# A heavy-chain-led interface on a phage tail assembly protein

## The surface being covered

The binder covers helical stretches of the target and the short loop between two of them. The surface is mixed: acidic side chains sit close to arginines, with tyrosine, tryptophan and leucine offering greasy patches among them. The target is a phage tail assembly protein from Alteromonadales, possibly one domain of it.

Target sequence: MTEIIKLTFPVTVDGHEYAELNMRRPKVRDRLMVDKADISESESEIRYFSHLCEVSPDIIEELDWSDFVKLREALQAFLVSRPSV

The binder is an antibody Fv, with a heavy chain (HC) and a light chain (LC), numbered sequentially along each chain.

Starting design: VH: QVQLVQSGGEVKKPGASVKVSCKASGYNIIKSITSWVRQAPGQGLEWMGWIYPLLMTTKYAQKVQGRVSMTIDTHTSTANMELRSLRSDDTAVYYCAKPPEFTPDNNDRRDMDVWGQGTTVTVSS VL: DVVMTQSPLSLPVTLGQPASISCRSSQSLLNSKGNNLLSWFQQRPGQSPRRLIYKASNRSSGVPDRFSGSGSGTDFTLKISRVEAEDVGVYYCMQSLSKSATFGGGTKVEIK

Here is the predicted structure of the unmutated complex.
Amino acid sequence: MTEIIKLTFPVTVDGHEYAELNMRRPKVRDRLMVDKADISESESEIRYFSHLCEVSPDIIEELDWSDFVKLREALQAFLVSRPSV
Amino acid sequence: QVQLVQSGGEVKKPGASVKVSCKASGYNIIKSITSWVRQAPGQGLEWMGWIYPLLMTTKYAQKVQGRVSMTIDTHTSTANMELRSLRSDDTAVYYCAKPPEFTPDNNDRRDMDVWGQGTTVTVSS
Amino acid sequence: DVVMTQSPLSLPVTLGQPASISCRSSQSLLNSKGNNLLSWFQQRPGQSPRRLIYKASNRSSGVPDRFSGSGSGTDFTLKISRVEAEDVGVYYCMQSLSKSATFGGGTKVEIK
Repeated sequence: MTEIIKLTFPVTVDGHEYAELNMRRPKVRDRLMVDKADISESESEIRYFSHLCEVSPDIIEELDWSDFVKLREALQAFLVSRPSV
Repeated sequence: QVQLVQSGGEVKKPGASVKVSCKASGYNIIKSITSWVRQAPGQGLEWMGWIYPLLMTTKYAQKVQGRVSMTIDTHTSTANMELRSLRSDDTAVYYCAKPPEFTPDNNDRRDMDVWGQGTTVTVSS
Repeated sequence: DVVMTQSPLSLPVTLGQPASISCRSSQSLLNSKGNNLLSWFQQRPGQSPRRLIYKASNRSSGVPDRFSGSGSGTDFTLKISRVEAEDVGVYYCMQSLSKSATFGGGTKVEIK
């Protein structure tokens, strides 16, 4: 189960262009692995999206702000559909 | 209008528990940290912890670790803080607070811009 | 925990005169992006705290320009250029660099 996020502003990192990202639903393990670092919440979000979209953090860091907001919306949508959260 | 409205004051006995509610309006509570701060009578501000629903993470102050639970009810857009095994020195005004909207210029999410009105909890025998 | 130390504890001021409040942290508050994660709050009698300054020197929306913040690393200052009657209250600094936020002990500003 994945959510396709179309990028309004495609990004190019290391010669590879990305016009969309595919975010999978988070599992409990995903949170635990990201949560171990003593880092800012913004940096935690970048790592989390990198992990869920299976792309380098550099790609997340290079996103236009409006496209980054789309990732936050997609993650929120996954969390709302869970009865125990 | 961004607003945090807290539950009413409570009187509790030592050993009891209290649950303070903080209803958020005008923003998405899931995408924002909610911080909890208390203030004993005549004393300064003491940070208790925060919850970040988007990442499903919490952090609690060491002094209350093991006695506190912070949760979010998404249906009612309400943050809850439960403090268990109350002592007389838990008598305080309890505040919830949130950072400003997430922007490129303001990306540190643990700041406290909007505050609730406070909830007085009195612990007495 | 990062220890935040404010001085003075009490600051009586004359209306229209400047006031200055010091805040020191036990470690640098600079993050990797060069921002000092230090906020200043005002708490008027009987009210919730109100954020005045964030990132050491940025005024929050709606805060009068007589309030200014300065400093970097471990030493920070809040200044009120001309104190008004409505400025009575307790002022707190707070660091948010650590996941465990900490407040200074507070500075009570009173009109003489």

Every structure and every change in binding described here is a model's prediction; none was observed in an experiment.

Most of the modelled contacts come from HC. In its first loop, Lys31 and Ile33 face target Arg72, Glu73, Gln76 and Glu41. In its second, Tyr52, Leu54, Leu55 and Met56 spread across both helical faces. In its third, Phe102 and Pro104 meet target Trp65, while Arg109 and Arg110 lie against Glu41. LC adds Lys99, whose side chain hydrogen-bonds to the backbone of target Ala37. "The reference" below means the best design so far, which at first is this one.

## Tyr52 and the third heavy loop

The first design carries HC Y52P+R109I. It ranks far lower, and the reference stays. Tyr52 packs on target Glu41 and Glu45 and hydrogen-bonds to Glu45 and Arg72; Arg109 packs on Glu41. Proline cannot supply the tyrosine's hydroxyl, which may be part of the loss. The model does not place either new side chain reliably, so the two mutations cannot be separated.

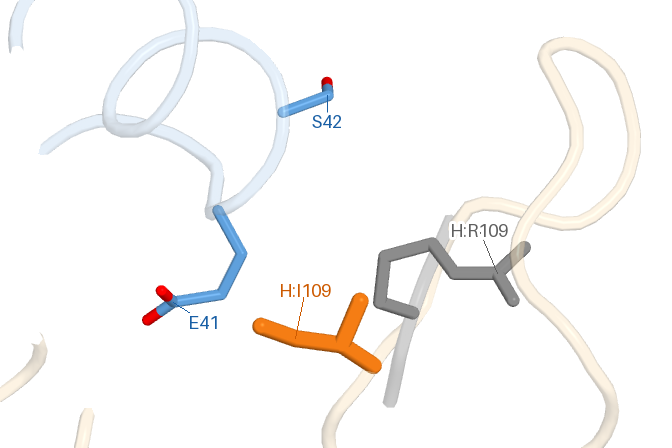
HC R109I beside target Glu41 and Ser42, with the old side chain in gray, the new one in orange and the target's residues in blue. Throughout, dashed lines are the polar contacts of just the one model drawn; the text follows the consensus of the predictions, so the two can differ.

Next comes HC Y52F+F102Y, which is predicted to bind far worse and is not kept. Phenylalanine keeps the ring at 52 but drops the hydroxyl that could bond to target Glu45 and Arg72. At 102, the original phenylalanine packs on Trp65, Phe68 and Arg72, and tyrosine adds a polar group there. The predicted pose is uncertain at both positions, so the blame stays shared.

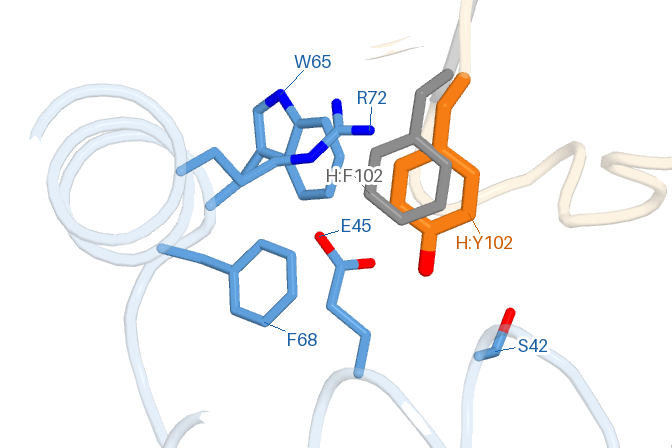
HC F102Y near target Ser42, Glu45, Trp65, Phe68 and Arg72.

## The first and second heavy loops

HC M56G, made alone, leaves the predicted ranking about where it was, so the reference is unchanged. Met56 packs on target Arg31 and Leu79 and makes a backbone hydrogen bond to Arg31. Glycine has no side chain to pack and keeps only a faint contact with Arg31, while HC Trp50 newly packs on Glu41. The methionine side chain probably contributes little here.

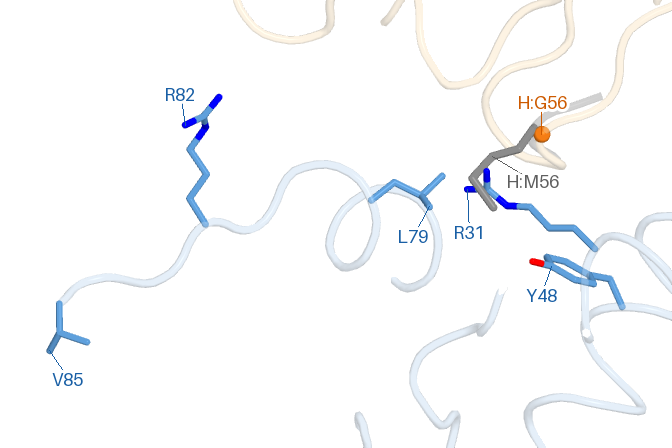
HC M56G near target Arg31, Tyr48, Leu79, Arg82 and Val85.

With HC N28W+Y52F, the modelled interface deteriorates badly, and the design is dropped. Asn28 makes only a glancing contact with target Gln76, whereas Tyr52 holds its hydrogen bonds to Glu45 and Arg72. Losing the hydroxyl at 52 is a plausible cause, but the bulky tryptophan may also hurt; neither residue is placed with any certainty.

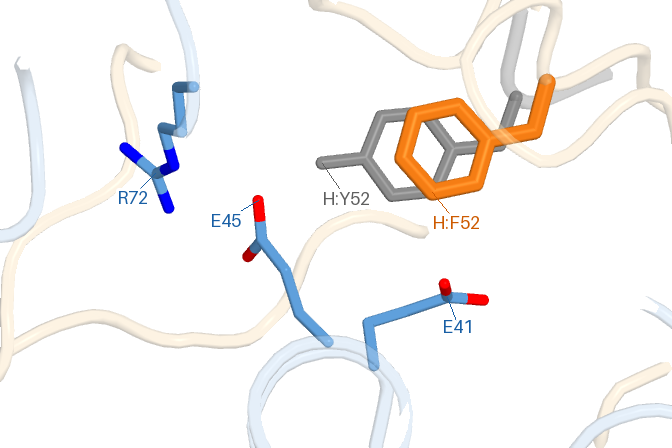
HC Y52F near target Glu41, Glu45 and Arg72.

HC I33L+L55V is predicted to weaken binding, plainly though not drastically, and the reference holds. Ile33 packs on target Glu41; Leu55 packs on Ser44, Glu45 and Tyr48. Both replacements stay greasy, so polarity is not the issue. Valine is smaller than leucine and may fill its site less well, but the new contacts are too poorly defined to confirm this.

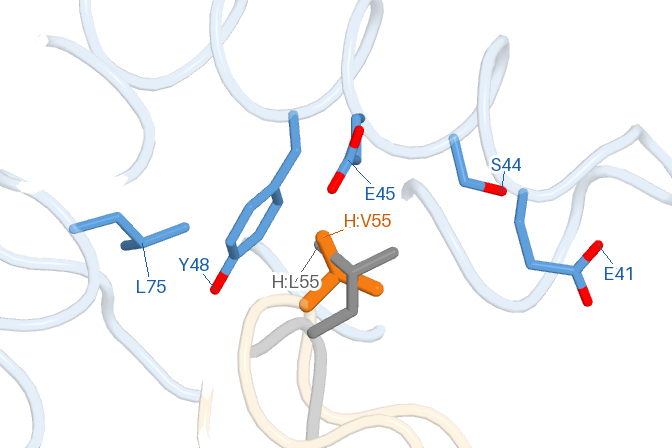
HC L55V near target Glu41, Ser44, Glu45, Tyr48 and Leu75.

A charge enters with HC I33R, which ranks level with the reference and does not replace it. Isoleucine's packing on target Glu41 gives way to a salt bridge from arginine to the same residue. Meanwhile HC Met56 stops packing on Arg31, and HC Arg110 stops packing on Glu41. The gain from opposite charges may simply be offset by those losses.

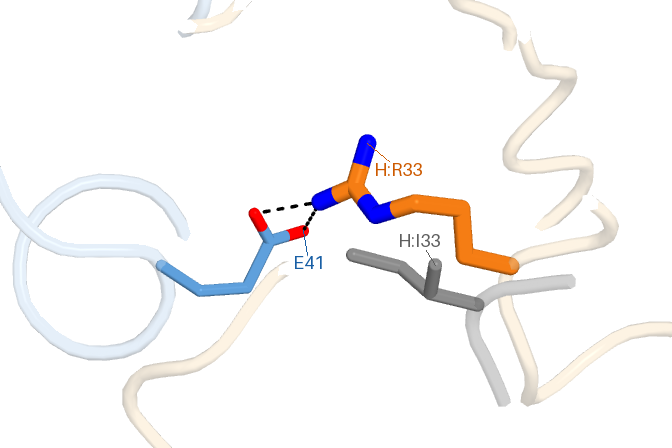
HC I33R facing target Glu41.

HC Y52F+L54I ranks far lower and is set aside. Tyr52 brings its hydrogen bonds to target Glu45 and Arg72, and Leu54 packs on Arg72, Leu75 and Gln76. The lost hydroxyl is again a reasonable suspect, yet isoleucine also changes the shape at 54. With no trustworthy placement for either, the pair must be judged together.

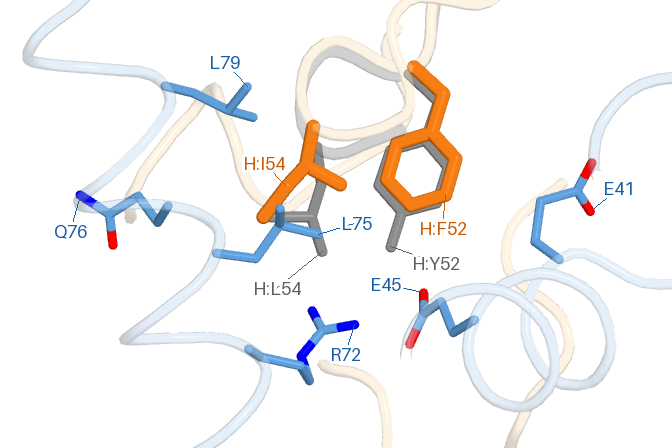
HC L54I and Y52F, laid onto the earlier design's pose, near target Glu41, Glu45, Arg72, Leu75, Gln76 and Leu79.

In HC L55M+T57Y, two larger side chains arrive together, and the predicted binding hardly moves; the reference remains. Met55 keeps the packing on target Glu45 and Tyr48 but loses Ser44. Tyr57 packs on Asp35, where threonine made only slight contact. LC Lys99 gains a hydrogen bond to the backbone of Asp35, while HC Ile33 lets go of Glu41. Gains and losses appear to balance.

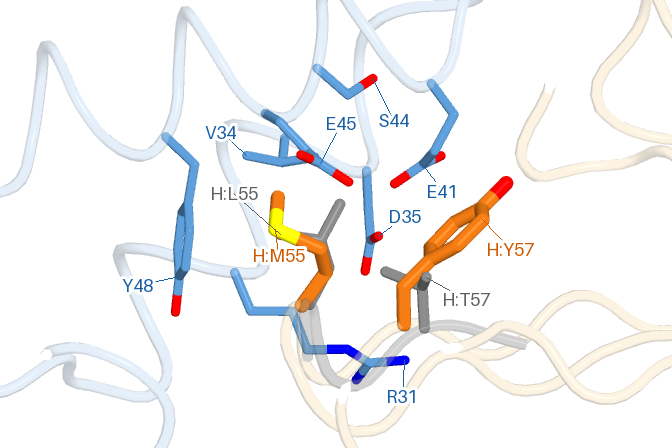
HC L55M and T57Y near target Arg31, Val34, Asp35, Glu41, Ser44, Glu45 and Tyr48.

## Positions 31 and 56

HC K31L is predicted to strengthen binding by a large margin and becomes the new reference. Lys31 forms a salt bridge with target Glu73, packs on Gln76 and makes a backbone hydrogen bond to Arg72. Leucine gives up the salt bridge, keeps the backbone bond and packs on both Arg72 and Gln76. A likely reason is that leucine avoids the cost of taking water from a charged lysine, which the salt bridge may not have repaid. Elsewhere, HC Phe102 reaches Val69 and HC Asn107 packs on Trp65.

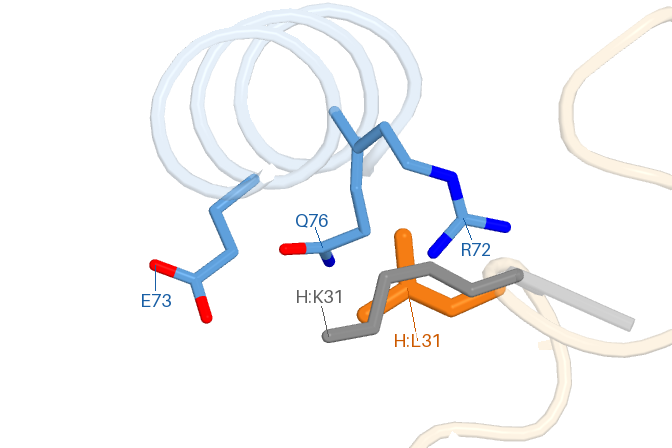
HC K31L near target Arg72, Glu73 and Gln76.

On this new reference, HC M56G is tried again, and again it makes no real difference to the ranking; it is not carried forward. Met56 now packs on target Arg31 without the backbone hydrogen bond. Glycine loses the packing but makes that backbone bond, and HC Leu55 loses its contact with Glu41. The trade looks roughly even.

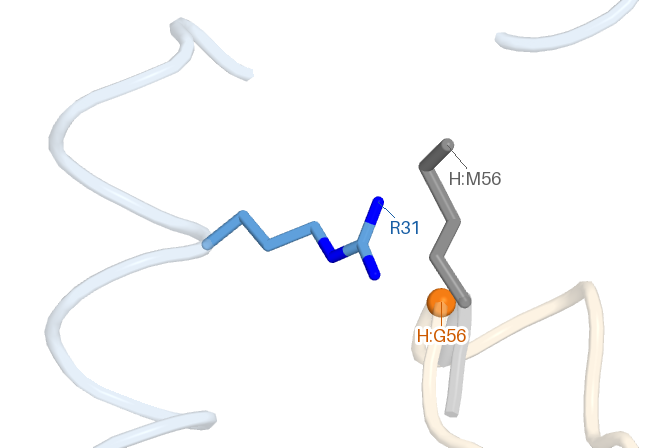
HC M56G beside target Arg31.

## Leu54, Leu55 and the Trp65 contacts

HC L55I+P104Y is predicted to bind far worse, and the reference stays. Leu55 packs on target Glu41 and Glu45, but isoleucine only grazes its neighbors, perhaps because its branched shape suits the site less well. Tyr104 still packs on Trp65, as proline did. Nearby, HC Phe102 loses Val69 and HC Asn107 loses Trp65, so position 104 may share the blame.

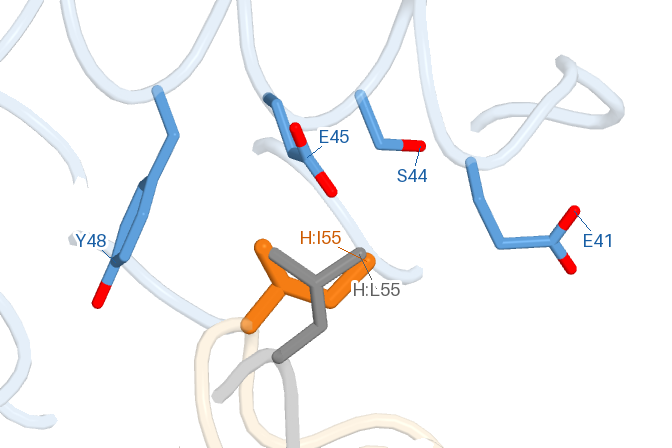
HC L55I near target Glu41, Ser44, Glu45 and Tyr48.

HC P104K+R109G also ranks lower, by a clear but smaller step, and is not adopted. Lys104 keeps the packing on target Trp65. Arg109 had packed on Glu41 and Ser42 and formed a salt bridge with Glu45, though its charge sat close to that of Arg72. Glycine removes nearly all of this, a probable part of the loss, but the pair does not isolate it.

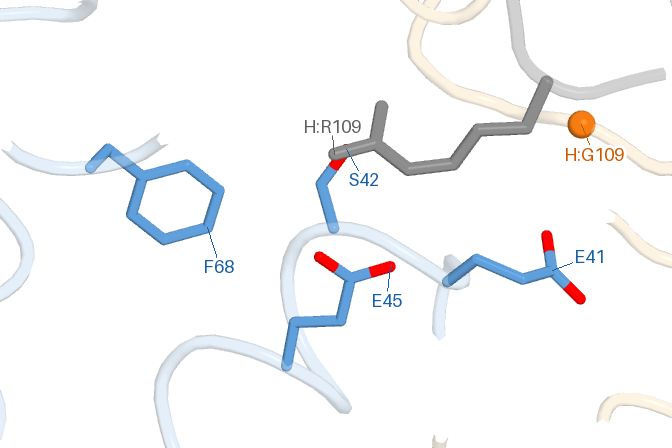
HC R109G near target Glu41, Ser42, Glu45 and Phe68.

HC L54M stands alone, so its result belongs to position 54: the modelled interface deteriorates, and the reference holds. Leu54 packs on target Arg72, Leu75 and Gln76. Methionine keeps the first two, loses Gln76 and reaches Glu45 and Phe49. LC Lys99 gains a salt bridge with Glu41, while HC Ile33 loses its packing there. Methionine's greater flexibility may cost more than its added reach returns.

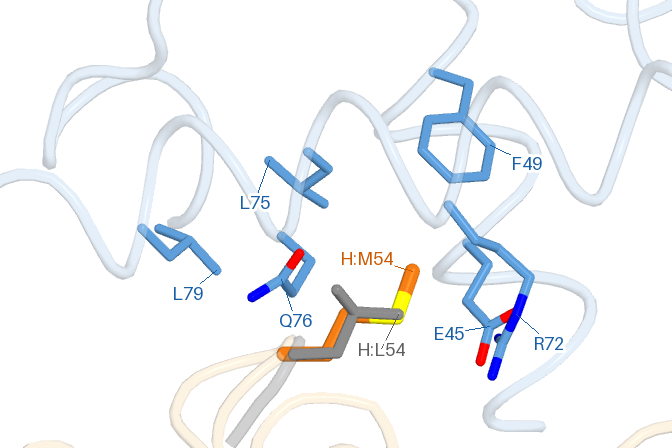
HC L54M near target Glu45, Phe49, Arg72, Leu75, Gln76 and Leu79.

HC F102M, also alone, comes out about even and is not carried forward. Phe102 packs on target Trp65, Phe68, Val69 and Arg72; methionine keeps only Trp65 and Arg72. HC Arg109 gains a hydrogen bond to Ser42, but HC Leu55 loses Glu41. Both side chains are greasy, which may be why the swap is tolerated.

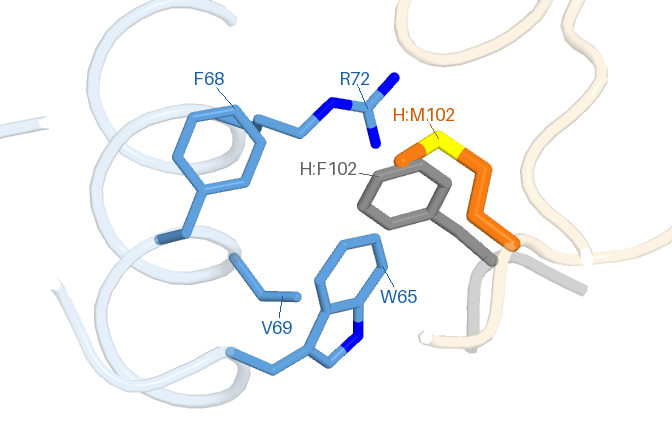
HC F102M near target Trp65, Phe68, Val69 and Arg72.

## The third heavy loop, with positions 33 and 55

HC N107Q+R109Q ranks higher and becomes the reference. Gln107 keeps the packing on target Trp65 and adds a hydrogen bond to Ser42. Gln109 still packs on Glu41 but gives up arginine's salt bridge with Glu45. It also removes a positive charge from beside Arg72, which may help. The two mutations came together, so their shares are unknown.

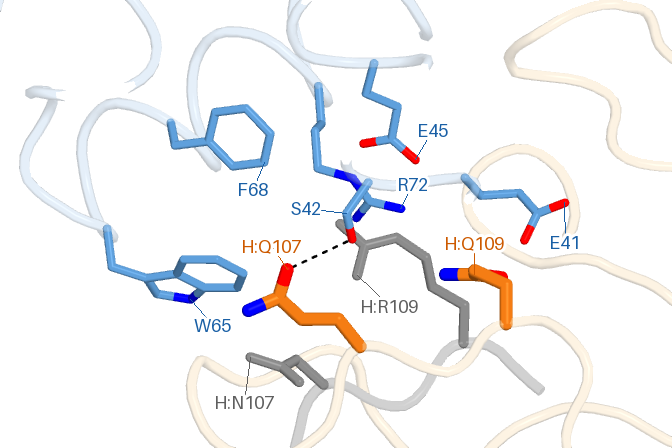
HC N107Q and R109Q near target Glu41, Ser42, Glu45, Trp65, Phe68 and Arg72.

HC I33T+L55Y is predicted to weaken binding severely, and the reference is kept. Thr33 loses the contact with target Glu41. Tyr55, by contrast, packs on Ile39, Glu45, Tyr48 and Leu75, and hydrogen-bonds to Glu45. HC Tyr52 and Gln109 both lose their packing on Glu41. The contact list at 55 grows while the ranking falls, so contacts alone do not explain the size of the drop.

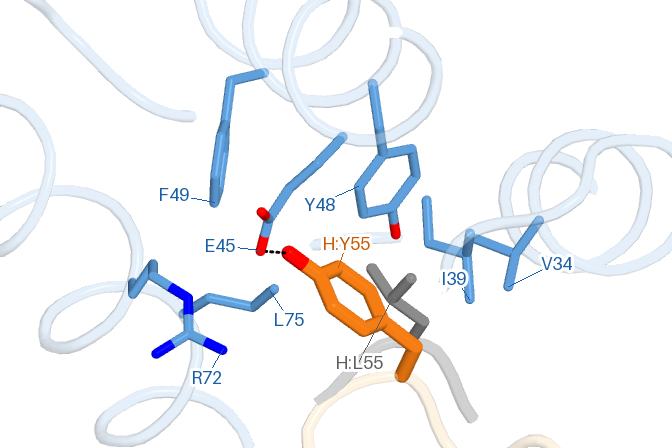
HC L55Y near target Val34, Ile39, Glu45, Tyr48, Phe49, Arg72 and Leu75.

HC F102M+D105E is predicted to bind better and is carried forward. Met102 packs on target Ser42 and Trp65, giving up Phe68 and Arg72. Position 105 has no steady target contact before or after, and HC Thr57 newly packs on Val34. The contacts do not clearly explain the gain. F102M was neutral by itself in an earlier reference, but the background has changed, so credit cannot be assigned to either mutation.

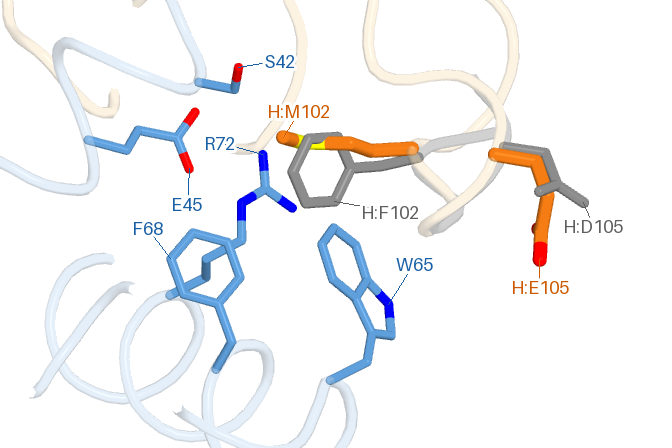
HC F102M and D105E near target Ser42, Glu45, Trp65, Phe68 and Arg72.

The last design is therefore the overall best, ranked far above the start. It carries HC K31L, F102M, D105E, N107Q and R109Q.

Final design: VH: QVQLVQSGGEVKKPGASVKVSCKASGYNIILSITSWVRQAPGQGLEWMGWIYPLLMTTKYAQKVQGRVSMTIDTHTSTANMELRSLRSDDTAVYYCAKPPEMTPENQDQRDMDVWGQGTTVTVSS VL: DVVMTQSPLSLPVTLGQPASISCRSSQSLLNSKGNNLLSWFQQRPGQSPRRLIYKASNRSSGVPDRFSGSGSGTDFTLKISRVEAEDVGVYYCMQSLSKSATFGGGTKVEIK

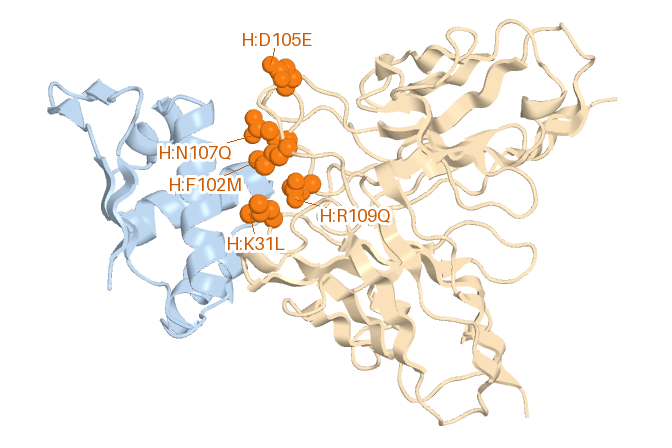
The whole final complex, with the target in pale blue, the binder in pale orange and the side chains that differ from the start as orange spheres.

## What this target wants from a binder

The predictions favor a greasy side chain at HC 31, against target Arg72 and Gln76. The evidence is a single mutation with a large effect: leucine over lysine, even at the price of a salt bridge.

They also favor keeping Tyr52, which hydrogen-bonds to target Glu45 and Arg72. Every design that replaced it ranked far lower, although always with a second mutation present. Leucine is the safest choice at 54, where methionine alone was worse. It is also the safer choice at 55: valine, isoleucine and tyrosine appeared only in losing pairs, and methionine in a neutral one.

Position 33 accepts isoleucine or arginine against Glu41, while leucine and threonine appeared only in losing pairs. Position 56 seems permissive, since glycine was neutral twice.

Around target Trp65 and Ser42, the predictions favor methionine at 102 and glutamine at 107 and 109 as a working combination, not as separately proven choices. Proline at 104 is best left alone, since both replacements sat in losing pairs despite still packing on Trp65. HC Arg110 and LC Lys99 keep polar contacts with the target in the final model, but neither was varied.

What to avoid is losing the hydroxyl at 52, reshaping the leucines at 54 and 55 without good cause, and trusting a new salt bridge or a longer contact list to mean stronger predicted binding.